# Design review: an antibody Fv against a CpXC domain-containing protein

The binder covers a mixed surface on a CpXC domain-containing protein from Chloroflexota: a helix bearing a tryptophan and several charged residues, a cysteine-containing turn with its neighboring strands, and part of the proline-rich tail. Arginines are plentiful around the site.

Target: MIRVTCFRCRRRFELDPVWVGVELQRQRSRGKSPRHFQAHCPACRAINKISVDEMRKDLEAVSEAIAAALAQQEGAEPAPDSPQPSTAS

Starting design: VH: QVQLVESGGGVVQPGRSLRLSCAASGFTISDYEVHWVRQAPGKGLEWVAVMSSIEDNTDYVDSVKGRFTISRDNSKNTLYLQMNRLRAEDTAVYYCARSKWAVKFIPNSGYPYSMDVWGQGTTVTVSS VL: DIQMTQSPSSLSASVGDRVTITCRASQGDDNTLGWYQQKPGKAPKRLIYAADRLASGVPSRFSGSGSGTEFTLTISSVQPEDFVTYYCLQLSDGTYTFGGGTKVEIK

All structures and outcomes here come from computation, and none has been measured. Numbering is sequential along each chain. Binder residues are marked VH or VL, and unmarked residues belong to the target.

At the start, the second VH loop covers P42 and A43, the long third VH loop reaches W19, E23 and the tail, and acidic VL residues meet R8, R26, R30 and K32. Each design is made from, and compared with, the best design so far.

## Design 1

The model suggests that VH S99→R/VH Y113→F/VL L91→R leaves affinity far lower than before. No reliable pose emerges. VH Y113 loses the hydroxyl that probably bonds to the H40 backbone, and VL L91, which lay against H40 and R45, becomes long and charged. Either could hurt, as could the added bulk at VH 99.

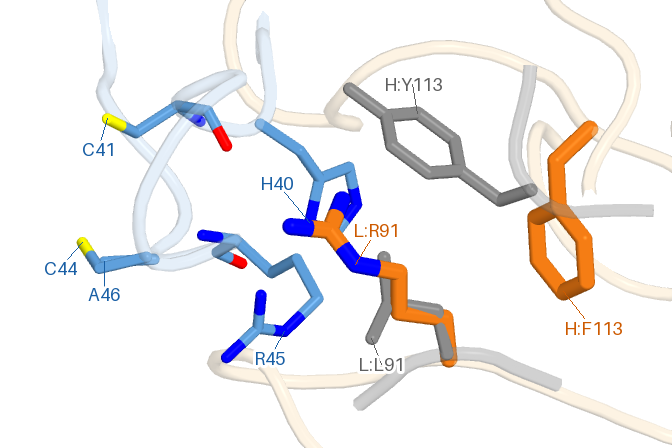
VL L91→R and VH Y113→F are overlaid on the earlier pose near H40 and R45, with old side chains gray, new ones orange and target residues blue. Only one of the repeated predictions is pictured each time, with dashes for its possible hydrogen bonds; the text counts only contacts that most of the models share.

## Design 2

There is reason to expect that VH Y111→S/VL L91→E makes binding far weaker. The complex cannot be placed with confidence. Serine is probably too short to keep the tyrosine's hydrogen bond and packing with E23. Both charges have now fared badly at VL 91, hinting that charge is unwelcome there, though neither is tested alone.

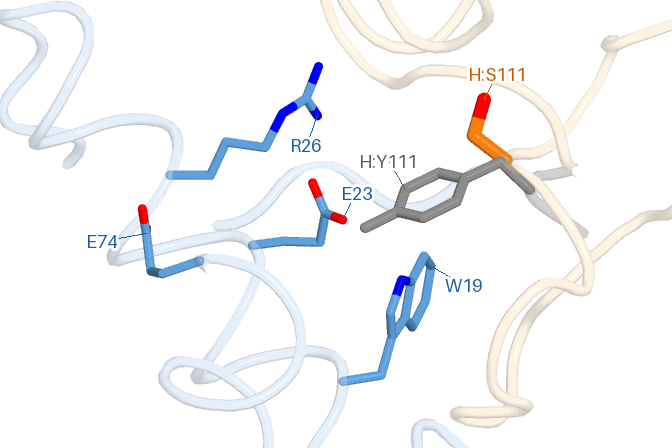
VH Y111→S is shown beside W19, E23 and R26.

## Design 3

Variant VH P107→A/VL N31→Y is predicted to be affinity-enhancing, and both changes are carried forward. VL 31 trades a hydrogen bond to R26 for ring packing against W19 and H40 and a hydrogen bond to the Q38 backbone. VH 107 only grazes the target before and after, so the tyrosine is the likelier contributor, although it is not isolated.

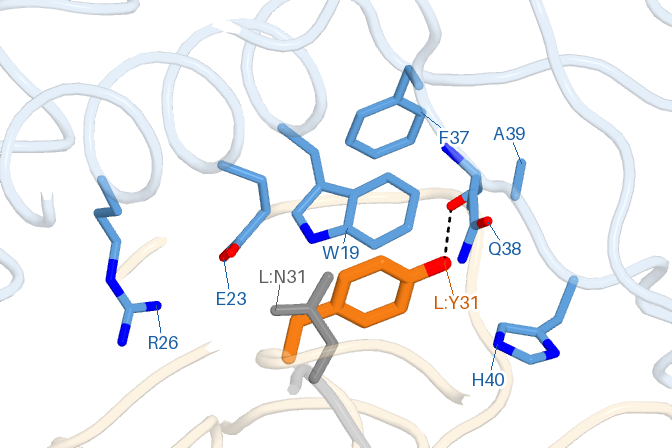
VL N31→Y is shown among W19, R26, Q38 and H40.

## Design 4

The model suggests that VH D31→E/VH S109→Q/VL A50→V lowers affinity. The two VH positions give up only glancing contacts with the tail, while VL V50 keeps a backbone hydrogen bond to R26 and adds one to R30. The cost may be indirect, since VH Y111 lets go of E23.

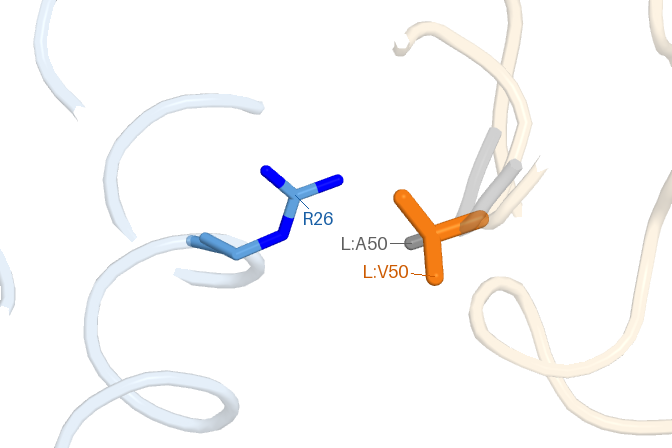
VL A50→V is shown next to R26.

## Design 5

Binding is expected to be weaker with VH Y111→S/VL Y31→F. Phenylalanine still meets W19 but lacks the hydroxyl for the Q38 backbone, and VH S111 leaves W19 and E23 for H40. The binder shifts, loosening the second VH loop's hold on P42 and A43. The two tyrosines may therefore help set its orientation.

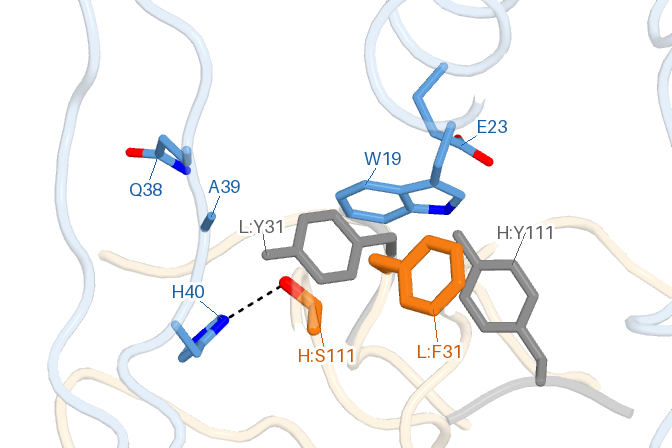
VH Y111→S and VL Y31→F are shown near W19, E23 and H40, with the old binder overlaid on the new pose.

## Design 6

Variant VH I54→L/VH N57→Q/VL G28→S is modelled as affinity-lowering. Leucine keeps P42 and A43 but loses R11 and T87. Glutamine loses C44 and the hydrogen bond to R45, while VL 28 stays marginal. Because the VH changes preserve chemistry, this turn seems sensitive to branching and length.

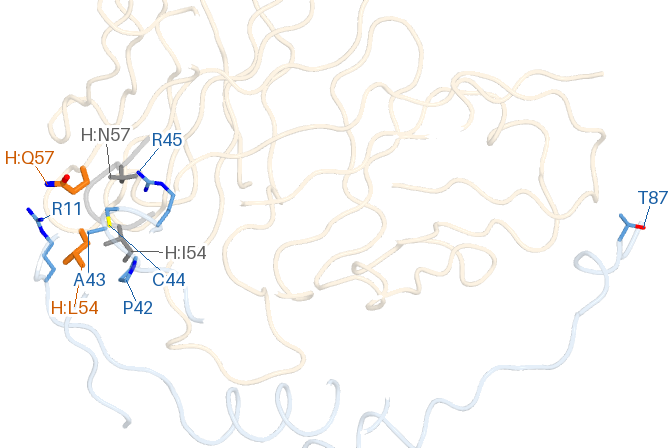
VH I54→L and VH N57→Q are shown by R11, P42, A43 and R45.

## Design 7

The model suggests that VH I54→V/VL Y31→M leaves affinity lower than before. Valine loses only T87. Methionine lies against W19, E23 and F37, but gives up H40 and the Q38 backbone bond. Hydrophobic bulk alone is apparently a poor substitute for the tyrosine.

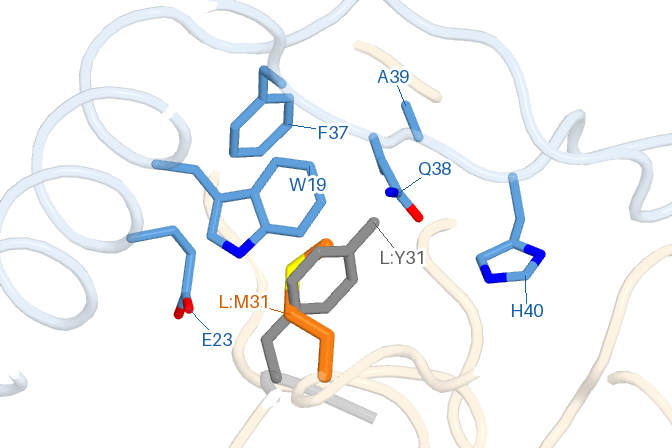
VL Y31→M is shown among W19, E23, F37 and H40.

## Design 8

There is reason to expect that VH D31→P/VH E33→D/VH Y111→Q makes binding much weaker. The shorter acid at VH 33 loses its salt bridge to R45, glutamine keeps W19 but not E23, and proline makes no lasting contact. The pose moves, breaking the hydrogen bonds from VH N57 to R45 and VH Y113 to H40. These losses probably add up.

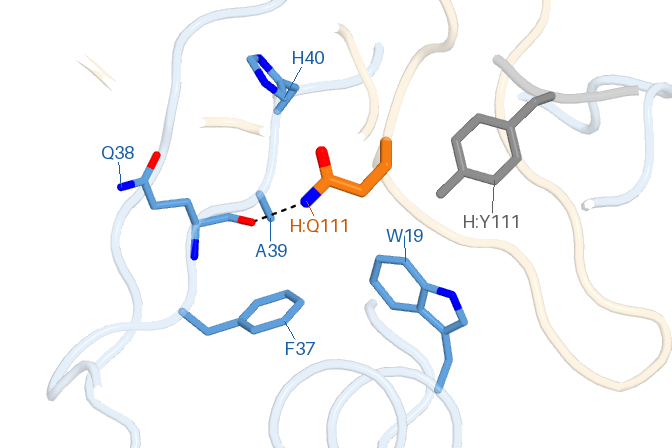
VH Y111→Q is shown near W19 and Q38, with the old binder overlaid on the new pose.

## Design 9

Variant VH V34→M/VH E55→D/VH N108→F is computed to be affinity-enhancing and becomes the best design so far. Aspartate preserves the salt bridge to R11, methionine makes no steady contact, and VH 108 brushes D16 instead of P78. VH Y111 also stops packing against E23. The contacts do not explain the gain.

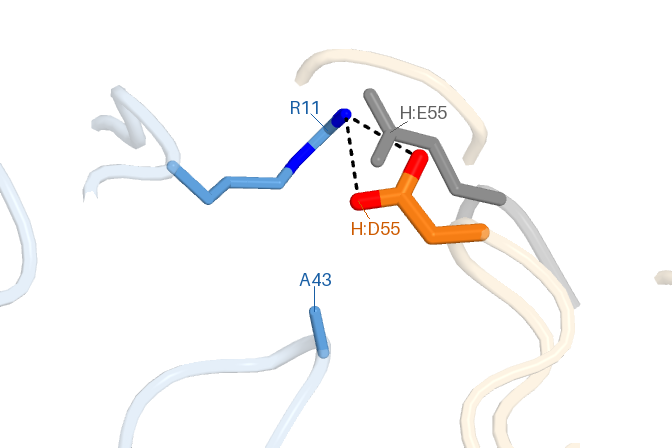
VH E55→D is shown with R11 and A43.

## Design 10

The model suggests that VH Y111→F/VL Y31→R reduces affinity. VH Y111 now rests on E77 and P78, whereas phenylalanine only skims E77. Arginine keeps the Q38 backbone bond but loses the packing against W19 and H40, which again points to the value of a ring at VL 31.

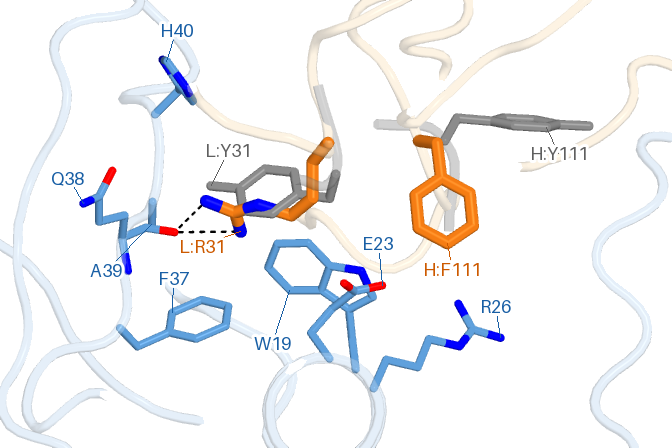
VL Y31→R and VH Y111→F are shown with W19, E23, Q38 and H40.

## Design 11

Binding is expected to be far weaker with VH F108→M/VH G110→W/VL D93→M. No dependable pose is found, so the reasons are tentative. Methionine cannot replace the salt bridge from VL D93 to R8, and a tryptophan in place of glycine may crowd W19 or distort the loop.

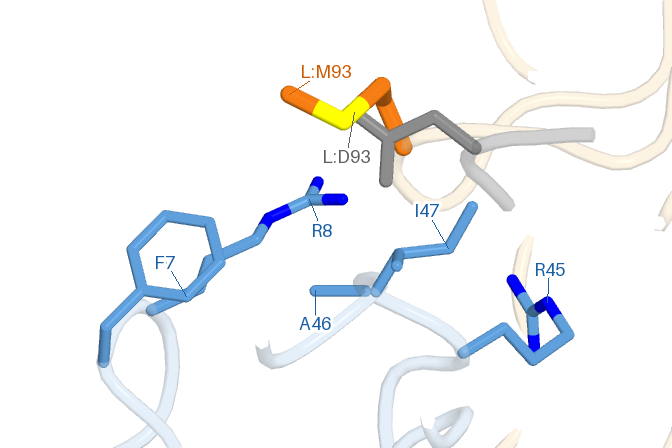
VL D93→M is shown near R8, R45 and I47.

## Design 12

Variant VH S52→D/VH A102→G/VL D52→Q is predicted to be strongly affinity-lowering. Its placement is uncertain. VL D52 paired with R26 and R30, and glutamine removes that charge. VH S52 bonded to the P42 backbone, where aspartate would be a poor hydrogen-bond donor. Glycine may also loosen the third VH loop.

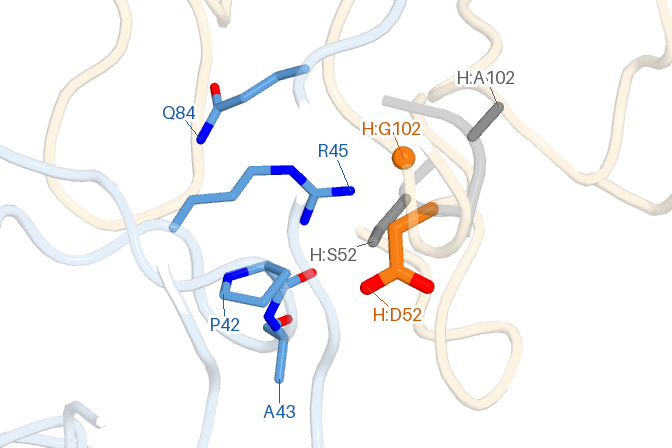
VH S52→D and VH A102→G are shown with P42, A43, R45 and Q84.

## Design 13

The model suggests that VH Y113→T/VL D30→E/VL L91→T leaves affinity higher than before, and all three changes are kept. Neither threonine holds the target steadily, although the larger residues both met H40. VL E30 retains K32 but loses R30.

The binder settles differently: VH E33 exchanges its R45 salt bridge for a hydrogen bond to H40, and VH S52 bonds to R45 and the A43 backbone instead of P42. Smaller, neutral side chains may make room for a better overall fit.

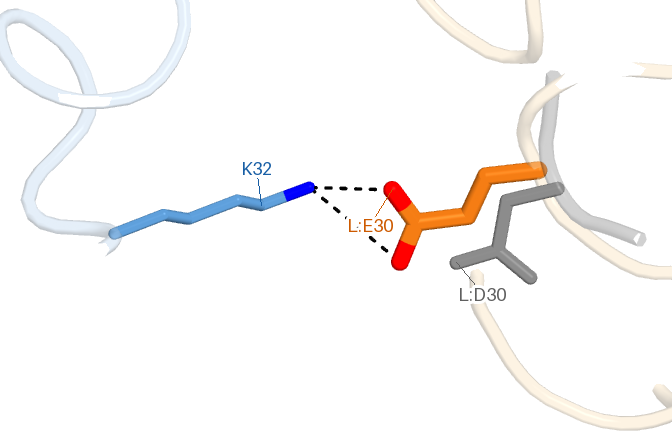
VL D30→E is shown beside K32, with the old binder overlaid on the new pose.

## Design 14

There is reason to expect that VH I54→T/VL D52→S/VL R53→A makes binding far weaker. No trustworthy pose results. The VL changes remove the charges that paired with R30 and E23 on the helix, while threonine offers less nonpolar surface to R11, P42 and A43. Two separate patches probably suffer at once.

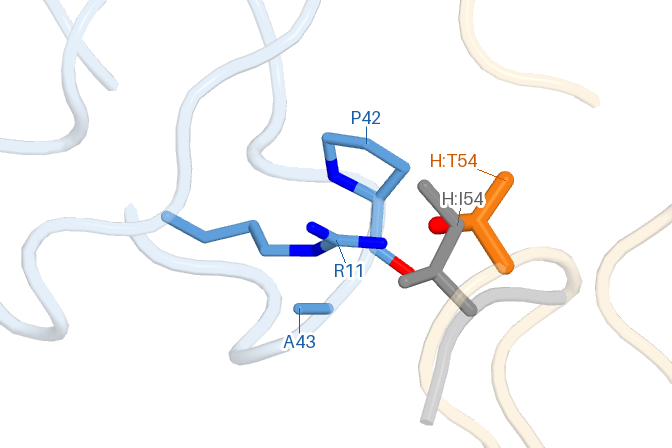
VH I54→T is overlaid on the earlier pose near R11, P42 and A43.

## Design 15

Variant VH D59→E/VH S109→L/VH Y111→S is modelled as sharply affinity-lowering. Its position on the target is unresolved. In the best design so far, VH Y111 packs and hydrogen-bonds with both W19 and E23, which serine is unlikely to match. Leucine may crowd W19, and the longer acid may misalign the VH 59 salt bridge to R45.

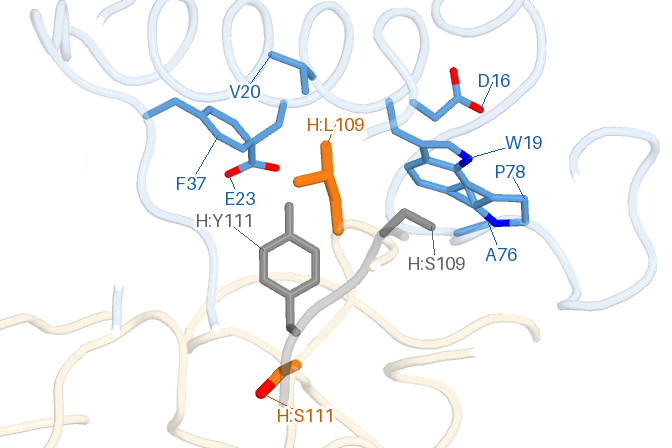
VH S109→L and VH Y111→S are shown around D16, W19 and E23.

## Design 16

The model suggests that VH F27→I/VH D55→W/VH W101→S leaves affinity much lower. VH W101 spanned W19, H40 and P42, whereas serine offers only a hydrogen bond to H40. VH W55 touches R11 but cannot form the salt bridge, and VH 27 stays out of contact. The pose shifts, plausibly because both a packing anchor and a charge pair are gone.

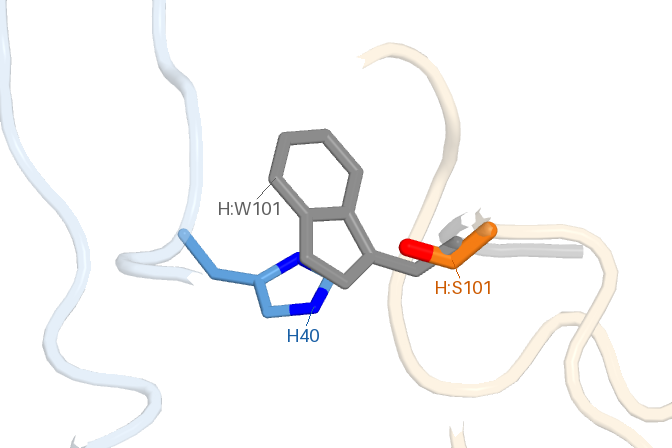
VH W101→S is shown next to H40, with the old binder overlaid on the new pose.

## Design 17

Binding is expected to be much weaker with VH D55→Y/VL D52→W/VL R53→Y. The new rings lie against R11, R30 and R26 respectively, but the salt bridges to R11, R30 and E23 disappear. VH S52 also loses its bonds to A43 and R45. Aromatic packing seems unable to replace charge pairing here.

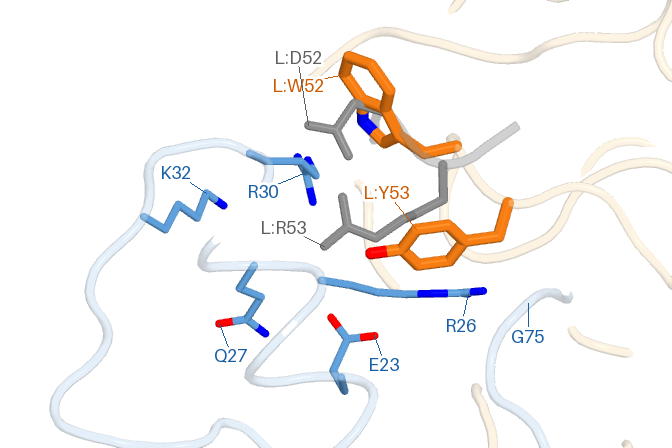
VL R53→Y and VL D52→W are shown along E23, R26 and R30.

## Design 18

Variant VH D55→S/VH F108→K/VH G110→S is predicted to be strongly affinity-lowering. No convincing pose is obtained. Serine at VH 55 removes the charge facing R11. In the best design so far, VH F108 rests on P42 and pairs its backbone with those of E14 and D16. Losing that ring, or the nearby glycine's flexibility, may upset the arrangement.

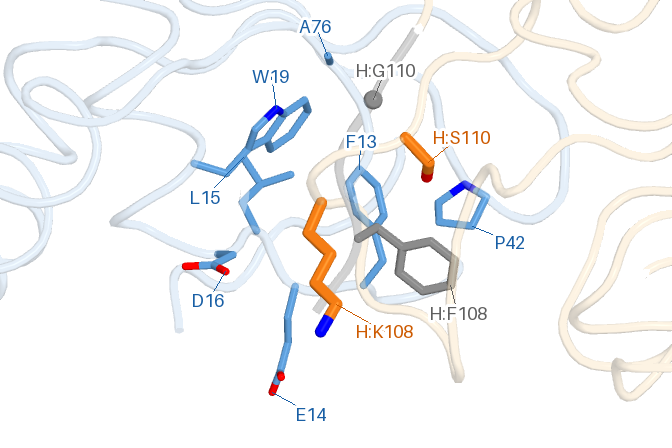
VH F108→K and VH G110→S are shown near E14, D16, W19 and P42.

## The final design

Design 13 is the overall best, predicted to bind far better than the start and with a confidently modelled interface. It combines VH V34→M/E55→D/P107→A/N108→F/Y113→T with VL D30→E/N31→Y/L91→T.

Final design: VH: QVQLVESGGGVVQPGRSLRLSCAASGFTISDYEMHWVRQAPGKGLEWVAVMSSIDDNTDYVDSVKGRFTISRDNSKNTLYLQMNRLRAEDTAVYYCARSKWAVKFIAFSGYPTSMDVWGQGTTVTVSS VL: DIQMTQSPSSLSASVGDRVTITCRASQGDEYTLGWYQQKPGKAPKRLIYAADRLASGVPSRFSGSGSGTEFTLTISSVQPEDFVTYYCLQTSDGTYTFGGGTKVEIK

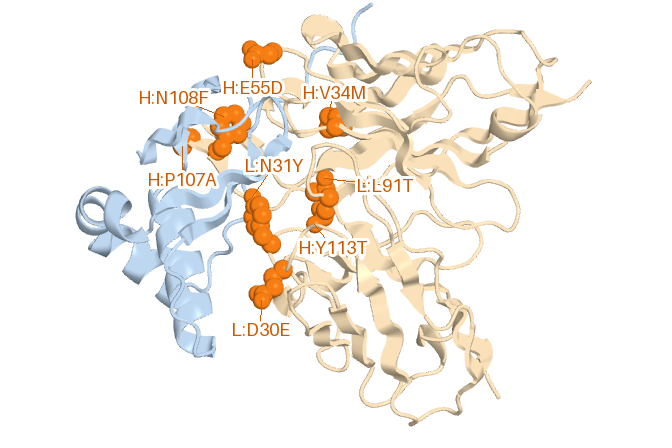
The final complex is shown with the target pale blue, the binder pale orange and side chains that differ from the start as orange spheres.

## What this target wants

The predictions favor an aromatic center surrounded by charge pairs, although every change comes in a group, so preferences at single positions are inferences. VL Y31, VH W101 and VH Y111 gather around W19 and H40, with the tyrosines supplying both rings and hydrogen bonds. At the P42–A43 turn, the favored residues are a small hydroxyl at VH 52, isoleucine at VH 54, asparagine at VH 57 and phenylalanine at VH 108.

Around this center, the predictions favor acids at VH 55 for R11, VH 59 for R45, VL 52 for R30 and VL 30 for K32, plus arginine at VL 53 for E23. Glutamate at VH 33 reaches H40, while small neutral residues appear to suit VH 113 and VL 91.

They argue against charge at VL 91, added bulk at VH 109 or VH 110, shrinking the central aromatics, and trading salt bridges for rings or neutral side chains.